Nanobody variants against a bacterial acyl carrier protein

The target is a bacterial acyl carrier protein: MDDTELRSIVIATLKEIAPEIEEAGLRPERPLRQQVDLDSMDWLNFLVGLAGRLAVEIPEADYRKLATVNDLVAYLRDARRRAG

The starting binder is a nanobody: EVQLLESGGGEVQPGGSLRLSCAASGFTSRIVLSSWYRQAPGKQREWVSTIQSSGSIFYAESVKGRFTISRDNAKNTLYLQMSSLRAEDTAVYYCAKLVRAYGNGSGGFSLKFYWGQGTLVTVKP

Predicted structure:
Amino acid sequence: MDDTELRSIVIATLKEIAPEIEEAGLRPERPLRQQVDLDSMDWLNFLVGLAGRLAVEIPEADYRKLATVNDLVAYLRDARRRAG
Amino acid sequence: EVQLLESGGGEVQPGGSLRLSCAASGFTSRIVLSSWYRQAPGKQREWVSTIQSSGSIFYAESVKGRFTISRDNAKNTLYLQMSSLRAEDTAVYYCAKLVRAYGNGSGGFSLKFYWGQGTLVTVKP
Repeated sequence: MDDTELRSIVIATLKEIAPEIEEAGLRPERPLRQQVDLDSMDWLNFLVGLAGRLAVEIPEADYRKLATVNDLVAYLRDARRRAG
Repeated sequence: EVQLLESGGGEVQPGGSLRLSCAASGFTSRIVLSSWYRQAPGKQREWVSTIQSSGSIFYAESVKGRFTISRDNAKNTLYLQMSSLRAEDTAVYYCAKLVRAYGNGSGGFSLKFYWGQGTLVTVKP
């Protein structure tokens, strides 16, 4: 699975939580929660959705690595490799 | 001890139907979603369907309109009703549940999967 496909999954999962979002309006290098109004439950549901779609586990220690769309793509790429 | 036991796999003709079941026991942490995955010979494991604790349901595009995920919370059982089966649906099907596991004293959490052993579905040509 390449980065383009991972990015599409990240955006699709985000839209399941916040359907009003337009991908063209997102800066992939900026913190996502500064761009989209996600409360703590929304954020949890977003991470849960990603974990489910991609069959990856996300340890608490890694949450600080997940601020931007670019961060999510890079993390999920590595996490999928480790999951095998 | 956490256990997930799949059943209902078997051989079926194209166009046929099967119902998979996944009986769950031993969970002490909050389950946040339950999913089906499948792995065909020589291929990577792929996601099939998810039901979230909220009741929200999602499907992979390749199975939409043919497969239905459901659950019976009183029986701790997850189901996958498969219909209009095709040769490409041949795979070992796995039940999985994702839990939110809180760390000791930190207030944070980890997302952890538990997996069943799988049940084989074969769609004969």

The site combines helical target residues, including Leu44, Val48, Ala51, Gly52, Glu60 and Tyr63, with a loop from Ala55 to Pro59. All structures here are modelled, and every effect on binding is a computed judgment of the interface rather than a measurement. Numbering runs sequentially along each chain, without an antibody scheme. Each variant alters the binder and is compared with the parent sequence, the best design up to that point.

What happens on changing glycine 108 to leucine in CDR3? The starting design has no reliable placement on the target, so Gly108 has no assignable contacts. The variant ranks higher and becomes the parent sequence. Leu108 rests against target Glu60, and may help by adding surface and restraining a flexible loop.

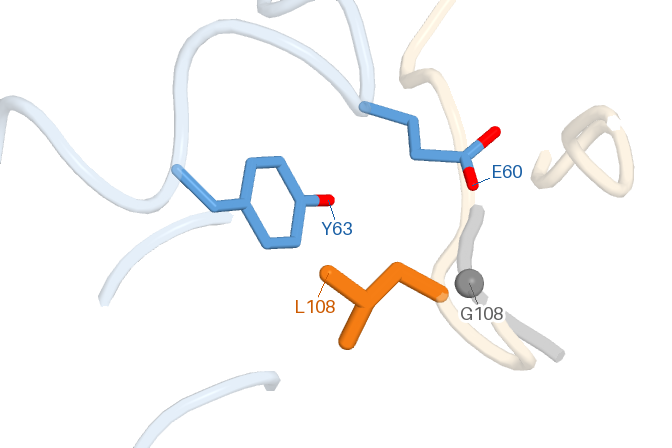
Glycine 108 to leucine, with the old residue in gray, the new in orange, and target Glu60 and Tyr63 in blue. These views use one predicted model apiece and draw its polar contacts as dashes; the description keeps to bonds found in a majority of the models.

How does lysine 112 to isoleucine fare, where the CDR3 lysine only grazes target Glu57? This is a better predicted binder, and the substitution is kept. Ile112 also just brushes Glu57, but binder Leu98, Arg100 and Phe109 now lie against target Val48, Leu44 and Tyr63, respectively. Isoleucine favors an extended backbone, which may help seat the loop.

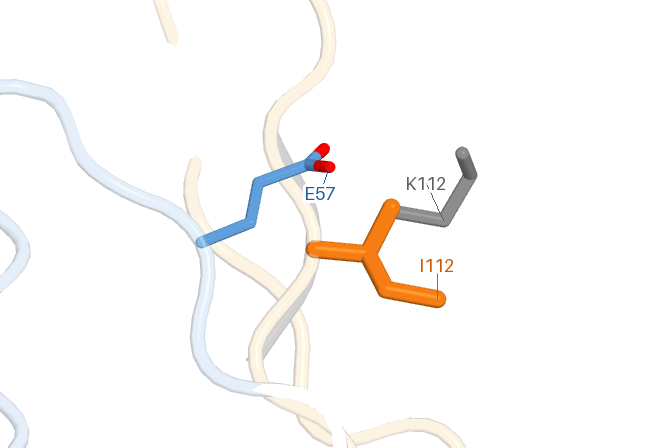
Lysine 112 to isoleucine, beside target Glu57.

What about leucine 98 to aspartate, at the CDR3 residue now touching target Val48? The variant ranks far lower and has no dependable bound arrangement. A charge is probably costly against this nonpolar patch.

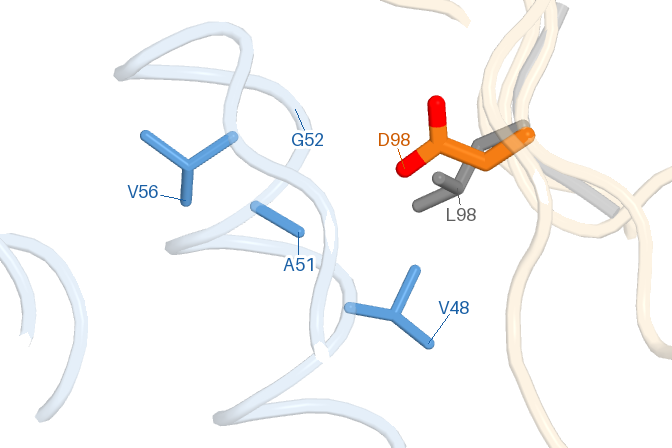
Leucine 98 to aspartate, overlaid on the parent pose near target Val48, Ala51, Gly52 and Val56.

What follows from pairing serine 110 to aspartate with phenylalanine 113 to isoleucine in CDR3? Ser110 touches target Pro59 and hydrogen-bonds to the Glu60 backbone. Phe113 covers target Ala51, Ala55, Val56 and Glu57, and its backbone hydrogen-bonds to Glu57. The pair is expected to reduce affinity greatly, and the binder's placement becomes uncertain. Repulsion from Glu60, loss of the broad ring, or both could be responsible.

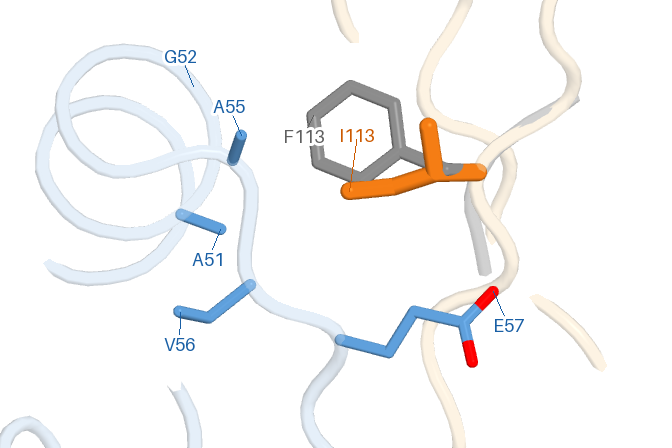
Phenylalanine 113 to isoleucine, overlaid on the parent pose near target Ala51, Ala55, Val56 and Glu57.

How does phenylalanine 109 to histidine compare? This CDR3 phenylalanine meets target Leu44 and Tyr63, and its backbone hydrogen-bonds to Tyr63. The variant is a poorer predicted binder. His109 touches and hydrogen-bonds to both Glu60 and Tyr63 but leaves Leu44, while binder Leu98 loses target Val48. The new polar bonds apparently do not repay the lost nonpolar contact.

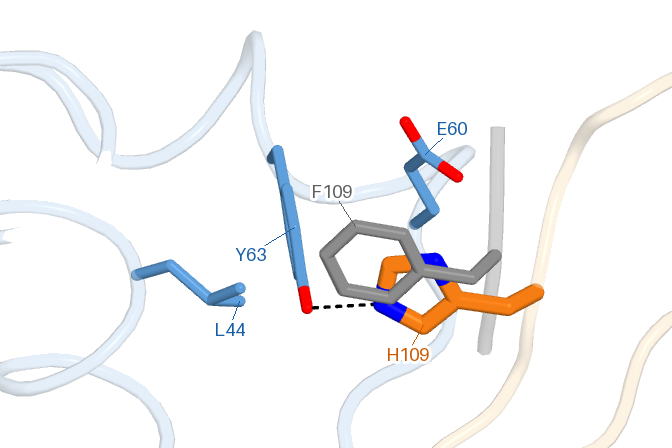
Phenylalanine 109 to histidine, with target Leu44, Glu60 and Tyr63.

What does serine 110 to threonine do, given the serine's contact with target Pro59 and bond to the Glu60 backbone? It ranks far lower, with no convincing complex. Threonine retains a hydroxyl, so its extra methyl may crowd the site or disturb the local backbone.

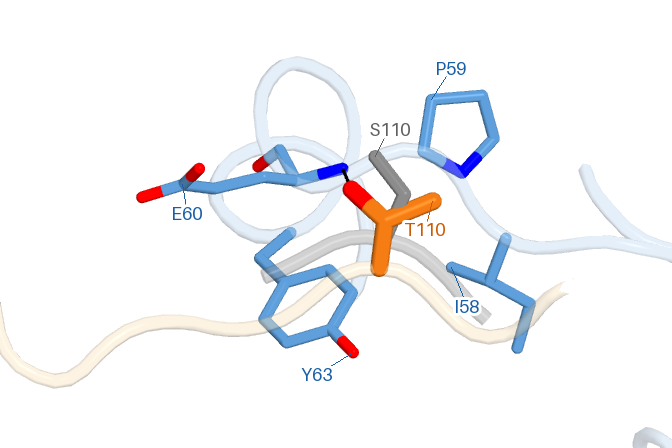
Serine 110 to threonine, with target Ile58, Pro59, Glu60 and Tyr63.

What comes of phenylalanine 58 to leucine together with leucine 111 to tryptophan? Binder Phe58, in CDR2, touches target Glu16. Leu111, in CDR3, nestles among target Leu47, Val48 and Ile58, and pairs with Ile58 through a backbone hydrogen bond. The result is a much poorer predicted binder that cannot be placed reliably. Tryptophan may be too bulky here, though the two effects cannot be separated.

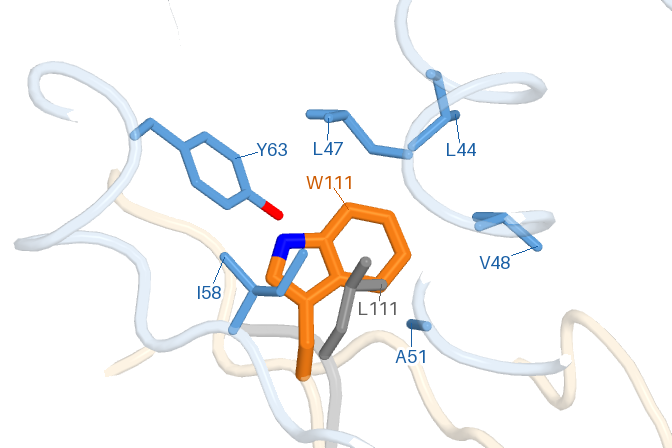
Leucine 111 to tryptophan, overlaid on the parent pose near target Leu47, Val48 and Ile58.

And phenylalanine 58 to tyrosine alone, at the ring touching target Glu16? This variant ranks lower. Tyr58 keeps that contact and binder Leu98 gains one with target Ala51, so the contacts do not explain the decline.

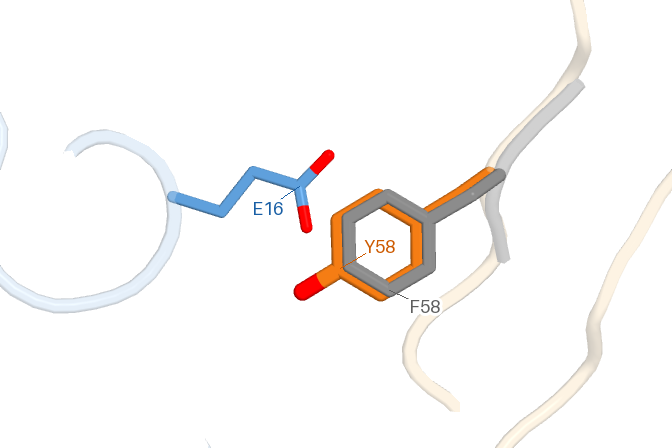
Phenylalanine 58 to tyrosine, beside target Glu16.

What if arginine 100 to asparagine accompanies phenylalanine 113 to aspartate? In CDR3, Arg100 leans on target Leu44, while Phe113 spans target Ala51 and Ala55 through Glu57. Predicted affinity falls sharply, and no trustworthy pose emerges. Aspartate seems ill suited to a largely nonpolar patch beside a glutamate, but losing Arg100 may also matter.

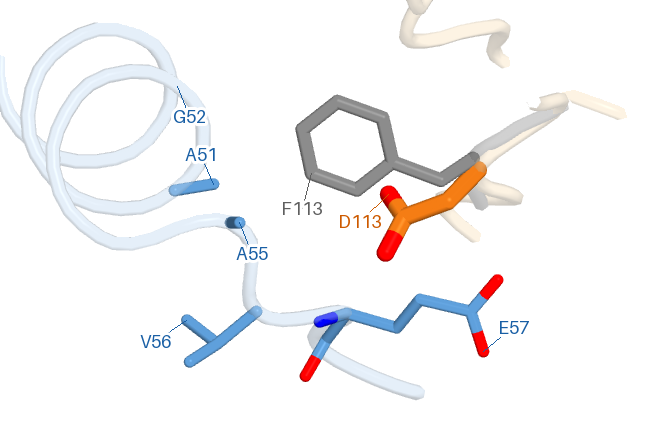
Phenylalanine 113 to aspartate, overlaid on the parent pose near target Ala51, Ala55, Val56 and Glu57.

How does leucine 108 to lysine fare, where the leucine lies against target Glu60? It is expected to reduce affinity. Lys108 still touches Glu60, but no salt bridge appears despite the opposite charges. Leucine's less flexible, nonpolar side chain may simply fit better.

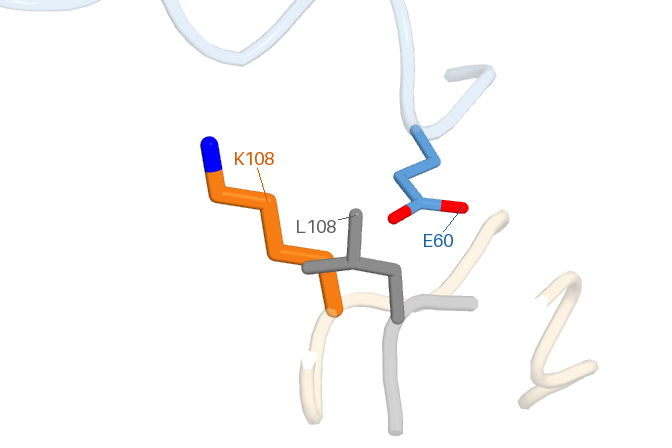
Leucine 108 to lysine, beside target Glu60.

What is the effect of serine 106 to glutamate plus leucine 111 to proline? Ser106, in CDR3, skims target Glu60, while Leu111 contacts target Leu47, Val48 and Ile58 and bonds to the Ile58 backbone. The variant ranks far lower and lacks a credible placement. Proline has no backbone amide hydrogen and could disrupt that pairing, while Glu106 might repel Glu60.

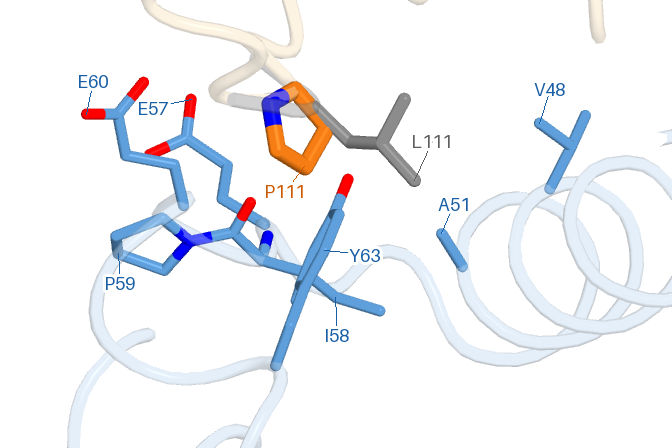
Leucine 111 to proline, overlaid on the parent pose near target Val48, Ala51 and Ile58.

What about phenylalanine 109 to isoleucine with phenylalanine 113 to tryptophan? The first ring meets target Leu44 and Tyr63, and the second covers target Ala51 and the adjoining loop. Together the substitutions make a far poorer predicted binder, whose pose is unresolved. Either site may need a particular shape as well as a hydrophobic side chain.

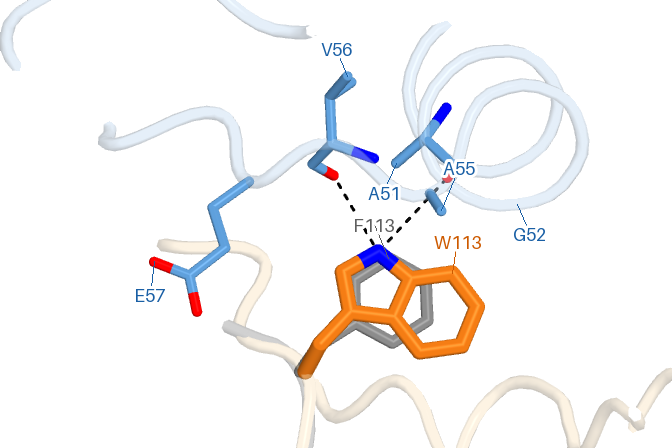
Phenylalanine 113 to tryptophan, with target Ala51, Ala55, Val56 and Glu57.

What happens with valine 32 to glutamate and serine 106 to asparagine? Val32, in CDR1, touches target Val48, and Ser106 lightly meets target Glu60. The variant ranks far higher, and both substitutions enter the parent sequence. Glu32 still lies against Val48, presumably through its methylene groups, while Asn106 has no persistent target contact. Binder Ile112 settles against target Glu57, whereas Arg100, Phe109 and Leu111 lose their packing with target Leu44, Tyr63 and Leu47, respectively. These shifts do not readily explain the gain, and neither substitution can be credited alone.

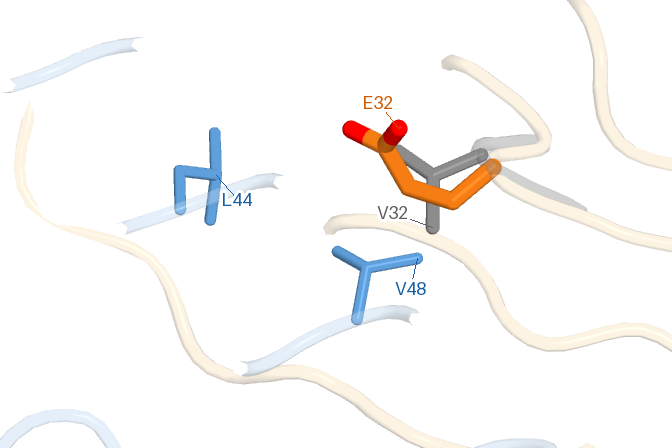
Valine 32 to glutamate, with target Leu44 and Val48.

How does leucine 111 to isoleucine compare? Leu111 now touches target Val48 and Ile58 and retains its backbone bond to Ile58. The change is expected to reduce affinity greatly. Ile111 keeps those interactions and reaches target Leu47 and Ala51, while binder Arg100 hydrogen-bonds to target Asn45 and Phe109 meets Val48. However, binder Glu32 loses Val48 and Ile112 loses target Glu57. Branching nearer the backbone may shift the binder into a less favorable fit.

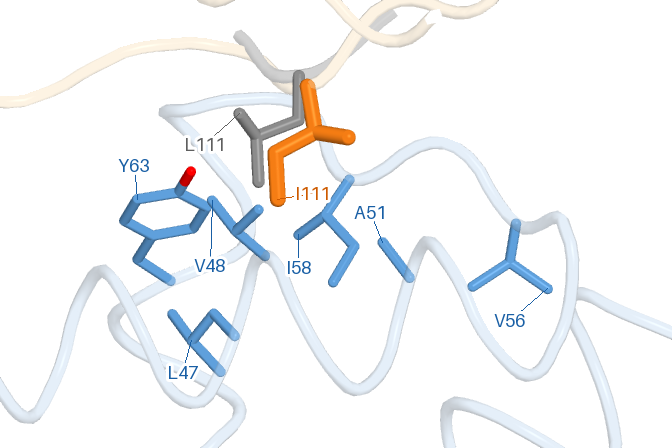
Leucine 111 to isoleucine, with target Leu47, Val48, Ala51 and Ile58.

What does isoleucine 112 to proline do, where the isoleucine rests on target Glu57? The variant ranks far lower, without a well-defined complex. Proline probably distorts the stretch between binder Leu111 and Phe113, both of which bond to the target through their backbones.

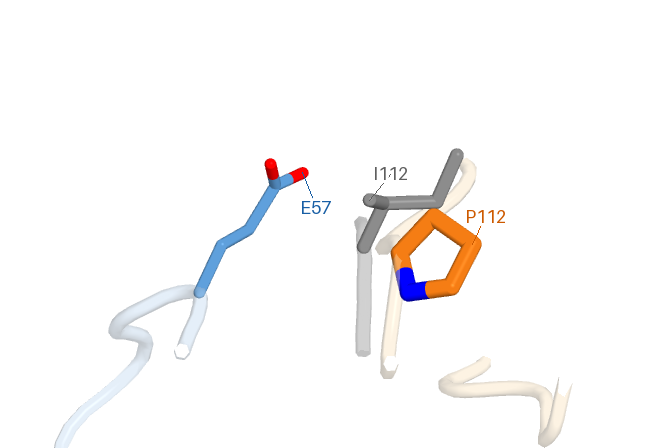
Isoleucine 112 to proline, beside target Glu57.

What follows from glutamate 32 to leucine, where the glutamate touches target Val48? This is a much poorer predicted binder. Leu32 keeps the contact, and the backbone of binder Gly103 gains a hydrogen bond to target Glu60, so the contacts offer no clear reason. The position may be partly exposed to water, suiting a side chain with a charged tip.

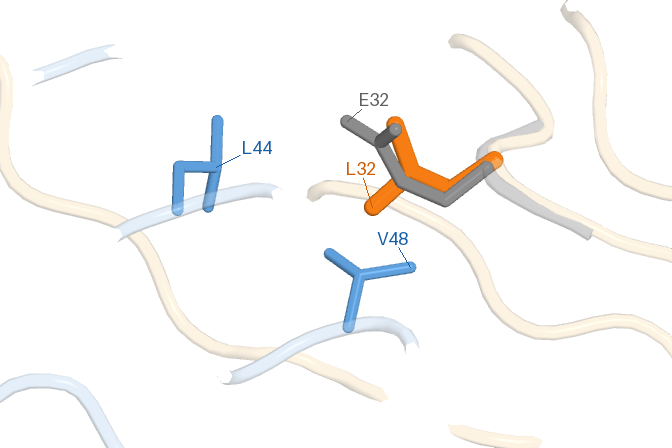
Glutamate 32 to leucine, with target Leu44 and Val48.

The best design overall carries valine 32 to glutamate, serine 106 to asparagine, glycine 108 to leucine and lysine 112 to isoleucine. It ranks far higher than the start and has a confidently predicted interface: EVQLLESGGGEVQPGGSLRLSCAASGFTSRIELSSWYRQAPGKQREWVSTIQSSGSIFYAESVKGRFTISRDNAKNTLYLQMSSLRAEDTAVYYCAKLVRAYGNGNGLFSLIFYWGQGTLVTVKP

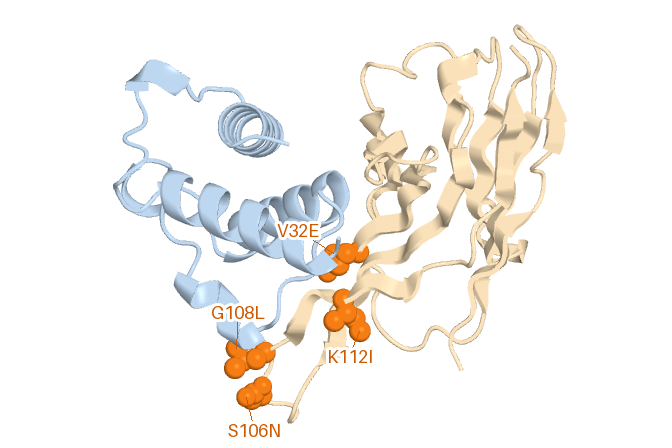
The final complex, with the target in pale blue, the binder in pale orange, and side chains that differ from the start as orange spheres.

For this target, the predictions favor a CDR3 whose residues 109 to 113 lie along the surface, hydrogen-bonding to target Glu57, Ile58, Glu60 and Tyr63. They prefer phenylalanine at 109 by target Leu44, a small serine at 110 by Pro59, leucine at 111 against Val48 and Ile58, and phenylalanine at 113 over Ala51 and the loop, although position 113 is varied only in pairs. Nonpolar Leu108 and Ile112 are preferred to lysine even beside target glutamates.

Around this core, binder Leu98 and Glu32 are favored against target Val48, and Phe58 against target Glu16. Binder Leu33, Tyr37, Trp47 and Trp115 add contacts that no variant tests. The predictions disfavor aspartate at 98, histidine at 109, tyrosine at 58, leucine at 32, branching close to the backbone at 110 or 111, and proline within the hydrogen-bonded stretch.